# A minibinder against 3-hydroxyanthranilate 3,4-dioxygenase

The target is 3-hydroxyanthranilate 3,4-dioxygenase.

Target sequence: MERCVRVKSWVEENRASFQPPVCNKLMHQEQLKIMFVGGPNTRKDYHIEEGEEVFYQLEGDMVLRVLEQGEHRDVVIRQGEIFLLPARVPHSPQRFANTMGLVIERRRMETELDGLRYYVGDTEDVLFEKWFHCKDLGTQLAPIIQESSPTDKAAAKARDRM

Starting binder: GPLTPEEEREMKRLTLEVLDEIREVAGKEQREKLKAEGYSDEDVEEKTEDYKDFLEILFQEYINEIFEWFEENYTIEDLKEIIEALKRWRNR

In silico complex, binder last:
């Protein structure tokens, strides 16, 4: 049975997690990922995913840059406001110091890929993009560990766990 | 066995360190590859930095999935050994 969580208390208890380099912490991660996100973190990369995302600002404002119908737009989400981002809309969150947001998204299905993308300026032309299954990312890192450490016990153990 | 809160913090700290070292090793290998392919020194450095920046963004975006996978597959001792191995590779 899951317990009720007092959000303000939980955020204060975990305040250090909301600073760079990570800036976020999951409260829940079963079928729904319930994640709290601080800042500062301003980005030029866009993320694309199959699921919808909910953005709610508990403290301060954020700007969510989106590409919709070929145009870049800024969605300002003010403290106390909630926004539902539709599936597959490329988006780039801009978060500032001393802010706190709630993000809700669902677990990816096995066939779903996430995209990371950069555009050429404010155009819809793709400069660079990569698509990955987020759940398998750790297993994609293991070969790098193995190749980088050919003779050590750690490298041998990593190979055995593959 | 389940980790204590202190062990979970240490696992996450070590995981971030592994990712930092992986990014540096990947950069070194990318640089060597590009030089062997005949790119100019200027292009090699620019492309290598772009690659490392991409890896940093990728790791940040999927950090919680990486934490989960590392906790499932490695112990604290494993991560310490991996970090040292990556550092040796980076510096060779």
């Amino acid at each position: 049975m899951e317990r009720c969580v007092r959000v303000k208390s939980w955020v204060e208890e975990n305040r250090a997690s909301f600073q760079p380099p990570v800036c976020n912490k999951l409260m829940h991660q079963e079928q729904l990922k319930i994640m709290f996100v601080g800042g500062p973190n301003t980005r030029k990369d866009y993320h694309i995913e199959e699921g919808e995302e909910v953005f709610y600002q508990l403290e301060g404002d954020m700007v969510l840059r989106v590409l919709e119908q070929g145009e870049h737009r800024d969605v300002v989400i003010r403290q106390g406001e909630i926004f539902l981002l539709p599936a597959r809309v490329p988006h780039s969150p801009q978060r500032f110091a001393n802010t706190m947001g709630l993000v809700i998204e669902r677990r990816r299905m096995e066939t779903e890929l996430d995209g990371l993308r950069y555009y050429v300026g404010d155009t819809e032309d793709v400069l660079f993009e990569k698509w990955f299954h987020c759940k398998d990312l750790g297993t994609q890192l293991a070969p790098i560990i193995q190749e980088s450490s050919p003779t050590d016990k750690a490298a041998a153990k990593a190979r055995d766990r593959m | 066995g389940p980790l204590t809160p202190e062990e979970e913090r240490e696992m996450k700290r070590l995981t971030l360190e592994v990712l930092d070292e992986i990014r540096e090793v990947a950069g070194k290998e990318q640089r060597e590859k590009l030089k062997a392919e005949g790119y100019s020194d200027e292009d090699v450095e620019e492309k290598t930095e772009d690659y490392k920046d991409f890896l940093e963004i990728l790791f940040q975006e999927y950090i919680n999935e990486i934490f989960e996978w590392f906790e499932e597959n490695y112990t604290i001792e494993d991560l310490k050994e991996i970090i040292e191995a990556l550092k040796r590779w980076r510096n060779r």

Every structure and binding outcome here is a computer prediction, not a measurement.

## The contact faces of helices 1 and 2

The binder's L58 rests against target L116, F132 and L137, while its Y62 hydrogen-bonds to target D114 and touches C134 and L137. Does the L58->I + Y62->K mutant lose predicted affinity? Yes, predicted affinity is lost, and the starting design remains the incumbent. No reliable complex emerges. Losing the tyrosine's ring may matter, but the two changes cannot be separated.

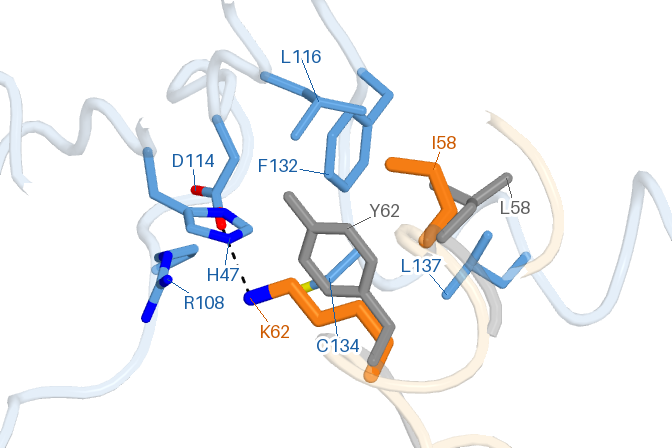
L58->I + Y62->K, with old side chains gray, new ones orange, and target residues including D114, L116, F132 and L137 blue. Dashes in these pictures mark polar contacts in a single prediction; a bond that most other predictions lack is treated as absent in the text.

Binder L19 only grazes target L141. After L19->F, is the binder expected to hold on more or less avidly? Less avidly, the prediction suggests, so leucine stays. The mutant cannot be placed with confidence; perhaps the larger ring disturbs the packing of the binder's own helices.

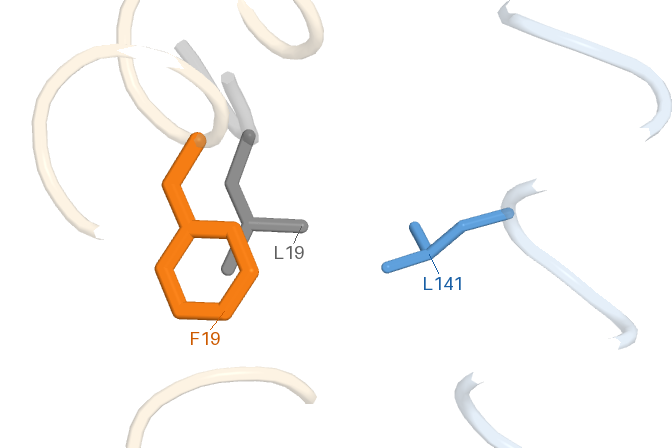
L19->F beside target L141.

Binder E65 forms a salt bridge with target K33. Would the E65->R mutant be expected to bind less well than the incumbent? Yes, weaker binding is predicted, and the change is dropped. The bound arrangement is uncertain, but repulsion between arginine and lysine is a plausible cause.

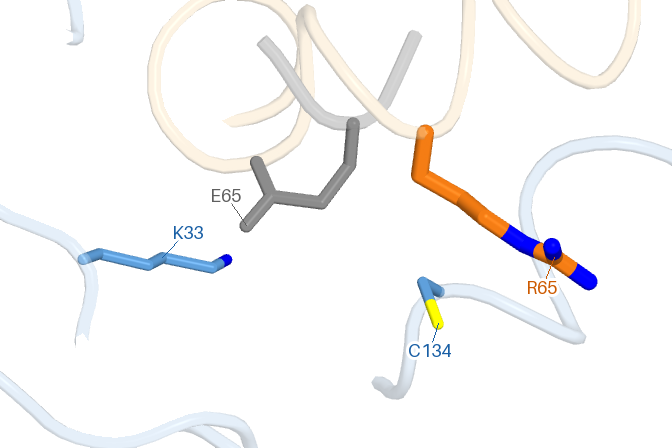
E65->R with target K33 and C134.

Binder V25 has no consistent contact with the target. Is V25->N likely to harm predicted binding? No, it is expected to be neutral, and the incumbent stands. This position may contribute little, though the mutant's placement is too doubtful to say more.

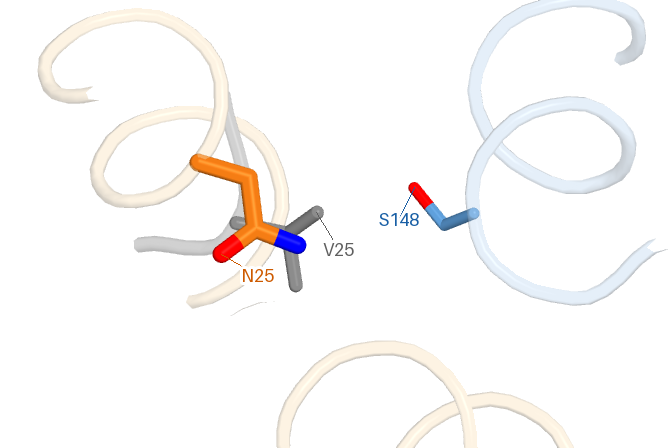
V25->N with target S148.

Binder N64 hydrogen-bonds to target N24 and leans on L26, while binder L58 occupies its hydrophobic patch. Does L58->M + N64->Q lose predicted affinity? No, modelled affinity is preserved, though neither change is kept. Methionine touches target F132 and L137 but not L116, and glutamine retains the old contacts while adding a hydrogen bond to the target's N24 backbone. Both may simply be adequate substitutes, or their effects may cancel.

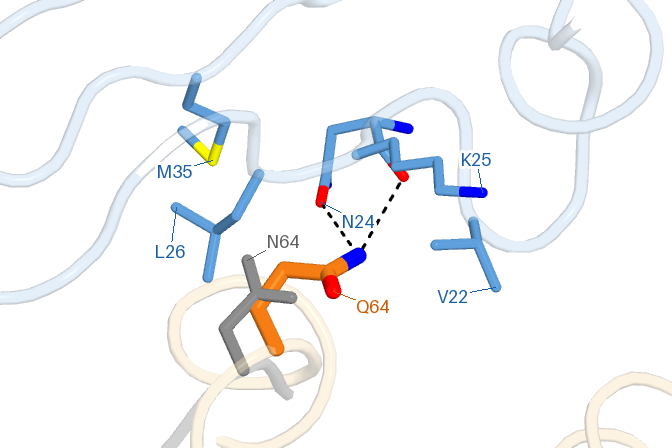
N64->Q among target V22, N24, L26 and M35.

Binder F54 lies against target F128 and K130, and binder N64 still bonds to target N24. After F54->V + N64->I, is modelled binding more or less avid? Less avid, by the prediction, so both are discarded. No trustworthy complex is available to inspect, and the loss of either the aromatic ring or the hydrogen-bonding amide could be responsible.

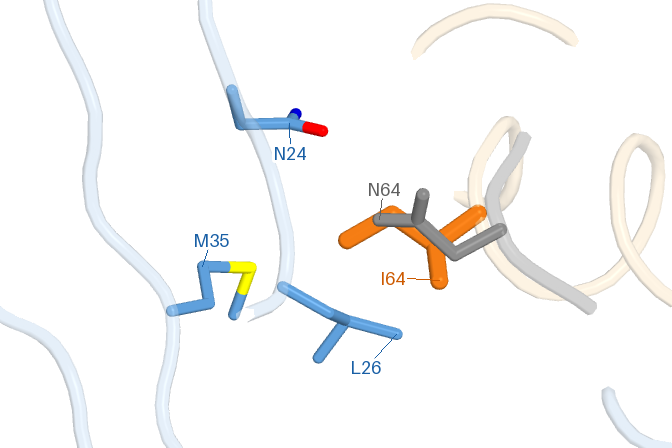
N64->I near target N24, L26 and M35.

Return to binder E65 and its bridge to target K33. Would the E65->V mutant be expected to bind less well? No, comparable binding is predicted, and the incumbent stays. The mutant's position on the target is unsure, but the result suggests that the bridge is dispensable and that arginine's trouble lies in its charge or size.

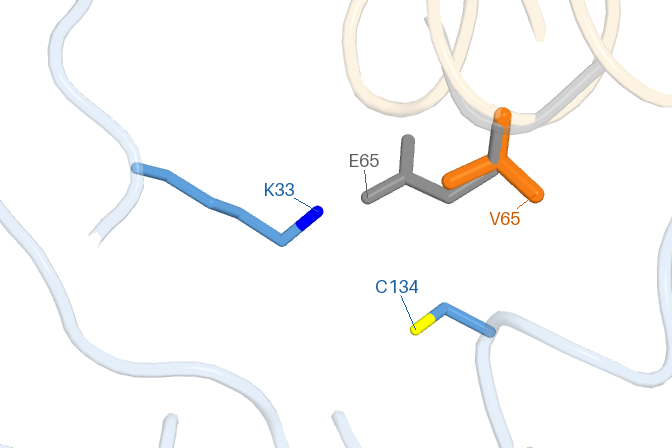
E65->V with target K33 and C134.

## The far end of helix 2, the loop and helix 3

Binder I66 just brushes target L137, and binder D78 has no stable partner. Is I66->L + D78->E likely to be harmful? No, it is predicted to be beneficial, and this mutant becomes the incumbent. L66 now settles against target L137, and E78 makes a salt bridge with target K157. Leucine's different branching and glutamate's extra reach could each help.

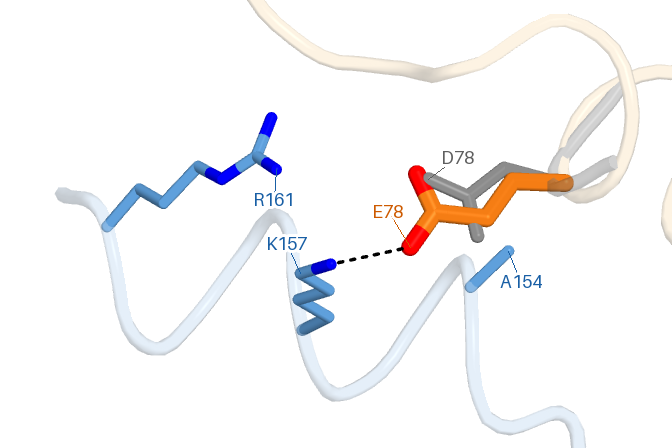
D78->E with target A154, K157 and R161.

Binder N64 and E65 make polar contacts with target N24 and K33, respectively. Does N64->Y + E65->W lose modelled affinity? Yes, the predicted loss is large, and the pair is rejected. No dependable complex is found. Two bulky neighbouring rings may overcrowd this site, though neither can be blamed alone.

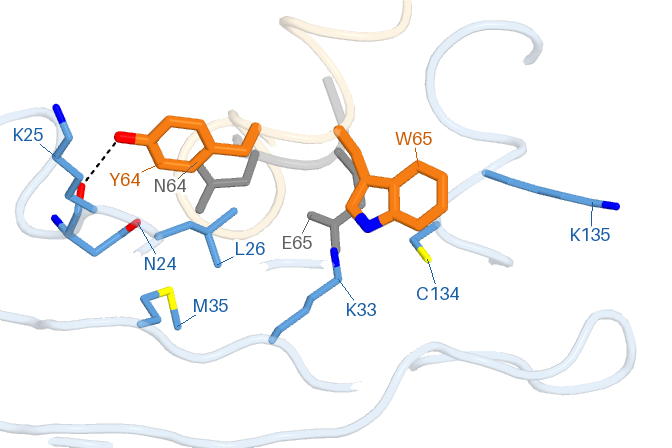
N64->Y + E65->W among target N24, L26, K33, M35 and C134.

Binder E78 pairs with target K157, and binder W89 lies over target E147 and S148. After E78->D + W89->R, is predicted binding more or less avid? Apparently neither; computed binding looks unchanged, and the incumbent holds. D78 scarcely reaches target K157, while R89 forms a salt bridge with target E147 and hydrogen-bonds to S148 and the I144 backbone. The new polar contacts may offset what is given up.

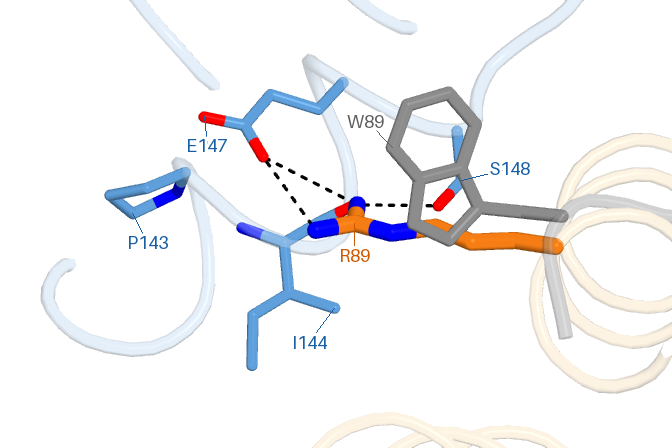
W89->R beside target I144, E147 and S148.

In the binder's loop, Y74 touches target A158. Would the Y74->V mutant be expected to bind less well? Yes, weaker binding is predicted, so tyrosine remains. Valine finds no lasting contact, and binder W69 and F70 part from target T139 and L141, although binder E68 gains a salt bridge to target R107. The large ring probably helps seat this whole stretch.

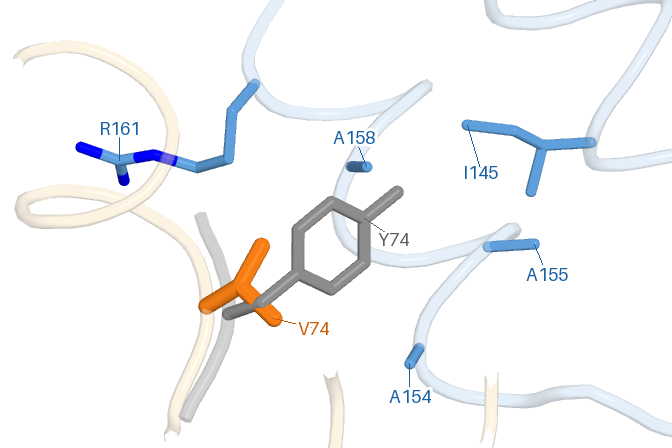
Y74->V with target I145, A154, A158 and R161.

## Helix 1 and the middle of helix 2

Binder E29 sits near the like-charged target E147, and binder L58 meets target L116, F132 and L137. Is E29->R + L58->Y likely to be harmful? Yes, it is predicted to harm binding, and neither change survives. Yet R29 forms a salt bridge with target E147, and Y58 keeps leucine's partners while hydrogen-bonding to target Q140. Binder W89 does lose touch with target E147, but the contacts do not readily explain the result.

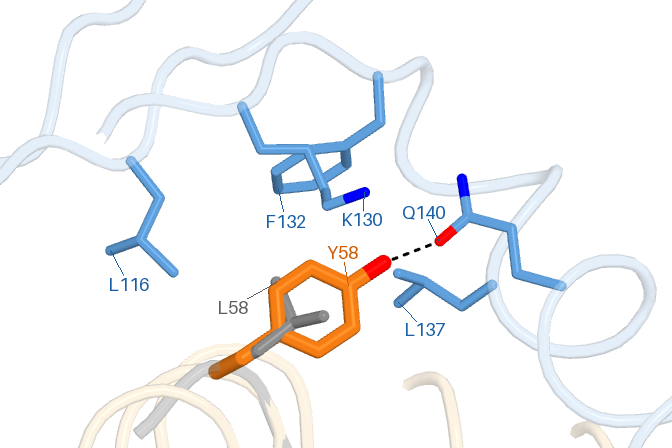
L58->Y among target L116, F132, L137 and Q140.

Binder A26 hardly reaches target I144, and binder Q60 hydrogen-bonds to the backbone of target P21. Does A26->L + Q60->V lose computed affinity? No, it gains predicted affinity and takes over as the incumbent. Binder L26 presses against target I144, whereas V60 only skims target P21 and V22; binder I63 also meets target V22. Better hydrophobic coverage is a plausible reason, though this pair alone cannot apportion the credit.

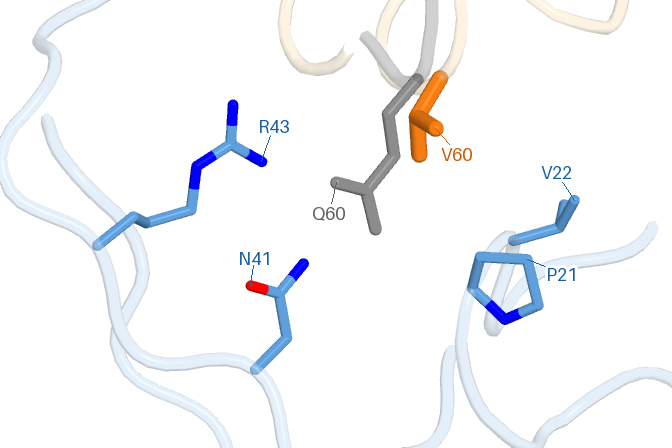
Q60->V near target P21, V22, N41 and R43.

Binder I57 rests on target D45 and L116. After I57->G, is the binder expected to bind more or less avidly? More avidly, it seems from the prediction, and glycine is carried forward. It makes only faint contact itself, but binder Y51 now meets target F128, and binder F54 exchanges target K130 for R117 and E129. Binder E61 loses its bridge to target R43. Glycine usually destabilizes a helix, but removing a greasy side chain beside an aspartate may let this one settle better.

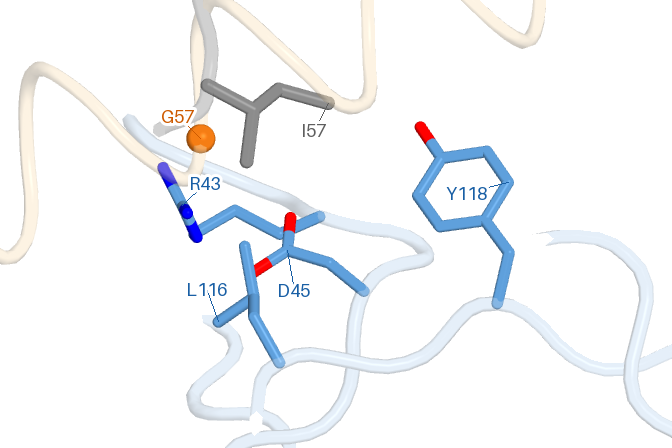
I57->G with target R43, D45, L116 and Y118.

Binder L58 now contacts target L116, K130, F132 and L137. Would a mutant with L58->M alone be expected to bind less well? No; better binding is predicted, and methionine joins the incumbent. Its partners are the same, so contacts alone give no explanation, though a flexible chain may fit them more comfortably. The earlier tie involving methionine has a different background and includes N64->Q, either of which could mask a benefit.

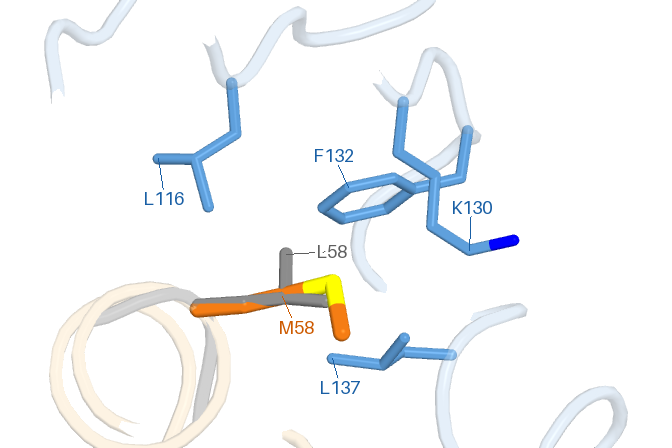
L58->M among target L116, K130, F132 and L137.

Binder V60 lightly touches target P21, V22, N24 and N41. Is V60->Q likely to be harmful? No, it is expected to be neutral, so valine stays. Glutamine hydrogen-bonds to target N41 and the P21 backbone, while binder I63 loses target V22. The tie suggests that A26->L supplies the gain in the earlier pair.

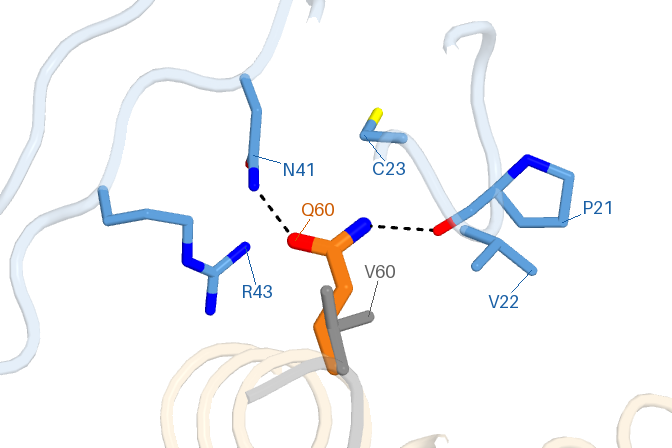
V60->Q near target P21, V22, N41 and R43.

## The whole interface

The best design carries A26->L + I57->G + L58->M + Q60->V + I66->L + D78->E. It is predicted to bind far better than the start, with a confidently modelled interface.

Final binder: GPLTPEEEREMKRLTLEVLDEIREVLGKEQREKLKAEGYSDEDVEEKTEDYKDFLEGMFVEYINELFEWFEENYTIEELKEIIEALKRWRNR

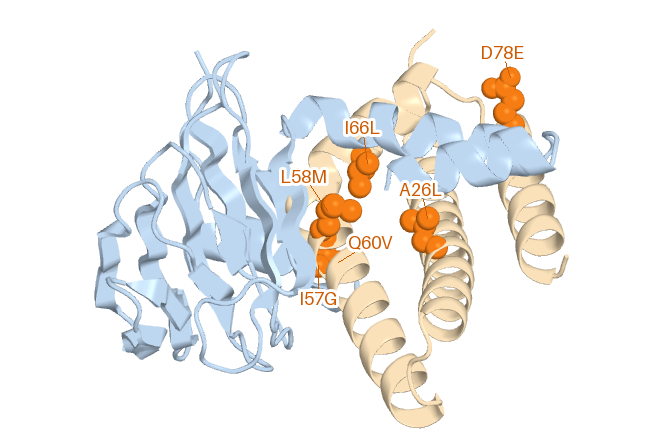
The final complex, with the target pale blue, the binder pale orange and side chains that differ from the start as orange spheres.

What, then, does this target want? The predictions favor a broad hydrophobic face centred on the binder's helix 2. Binder F54 lays an aromatic ring against target L116, Y118 and F128, a flexible M58 meets target F132 and L137, and binder L66 also covers target L137. Binder Y62 combines packing with a hydrogen bond to target D114, while an amide at binder position 64 suits target N24. Alongside, binder I22, L26, F70, Y74 and I82 cover the target's I144 and I145 patch.

The predictions also favor glycine over isoleucine at binder position 57, and accept either valine or glutamine at 60. They disfavor phenylalanine at 19, arginine at 65, valine at 74 and, most strongly, paired aromatics at 64 and 65. Removing the rings at 54 or 62 looks risky, though that evidence comes only from double changes. Added salt bridges and hydrogen bonds do not reliably improve predicted binding, so the fit of the side chains appears to deserve attention first.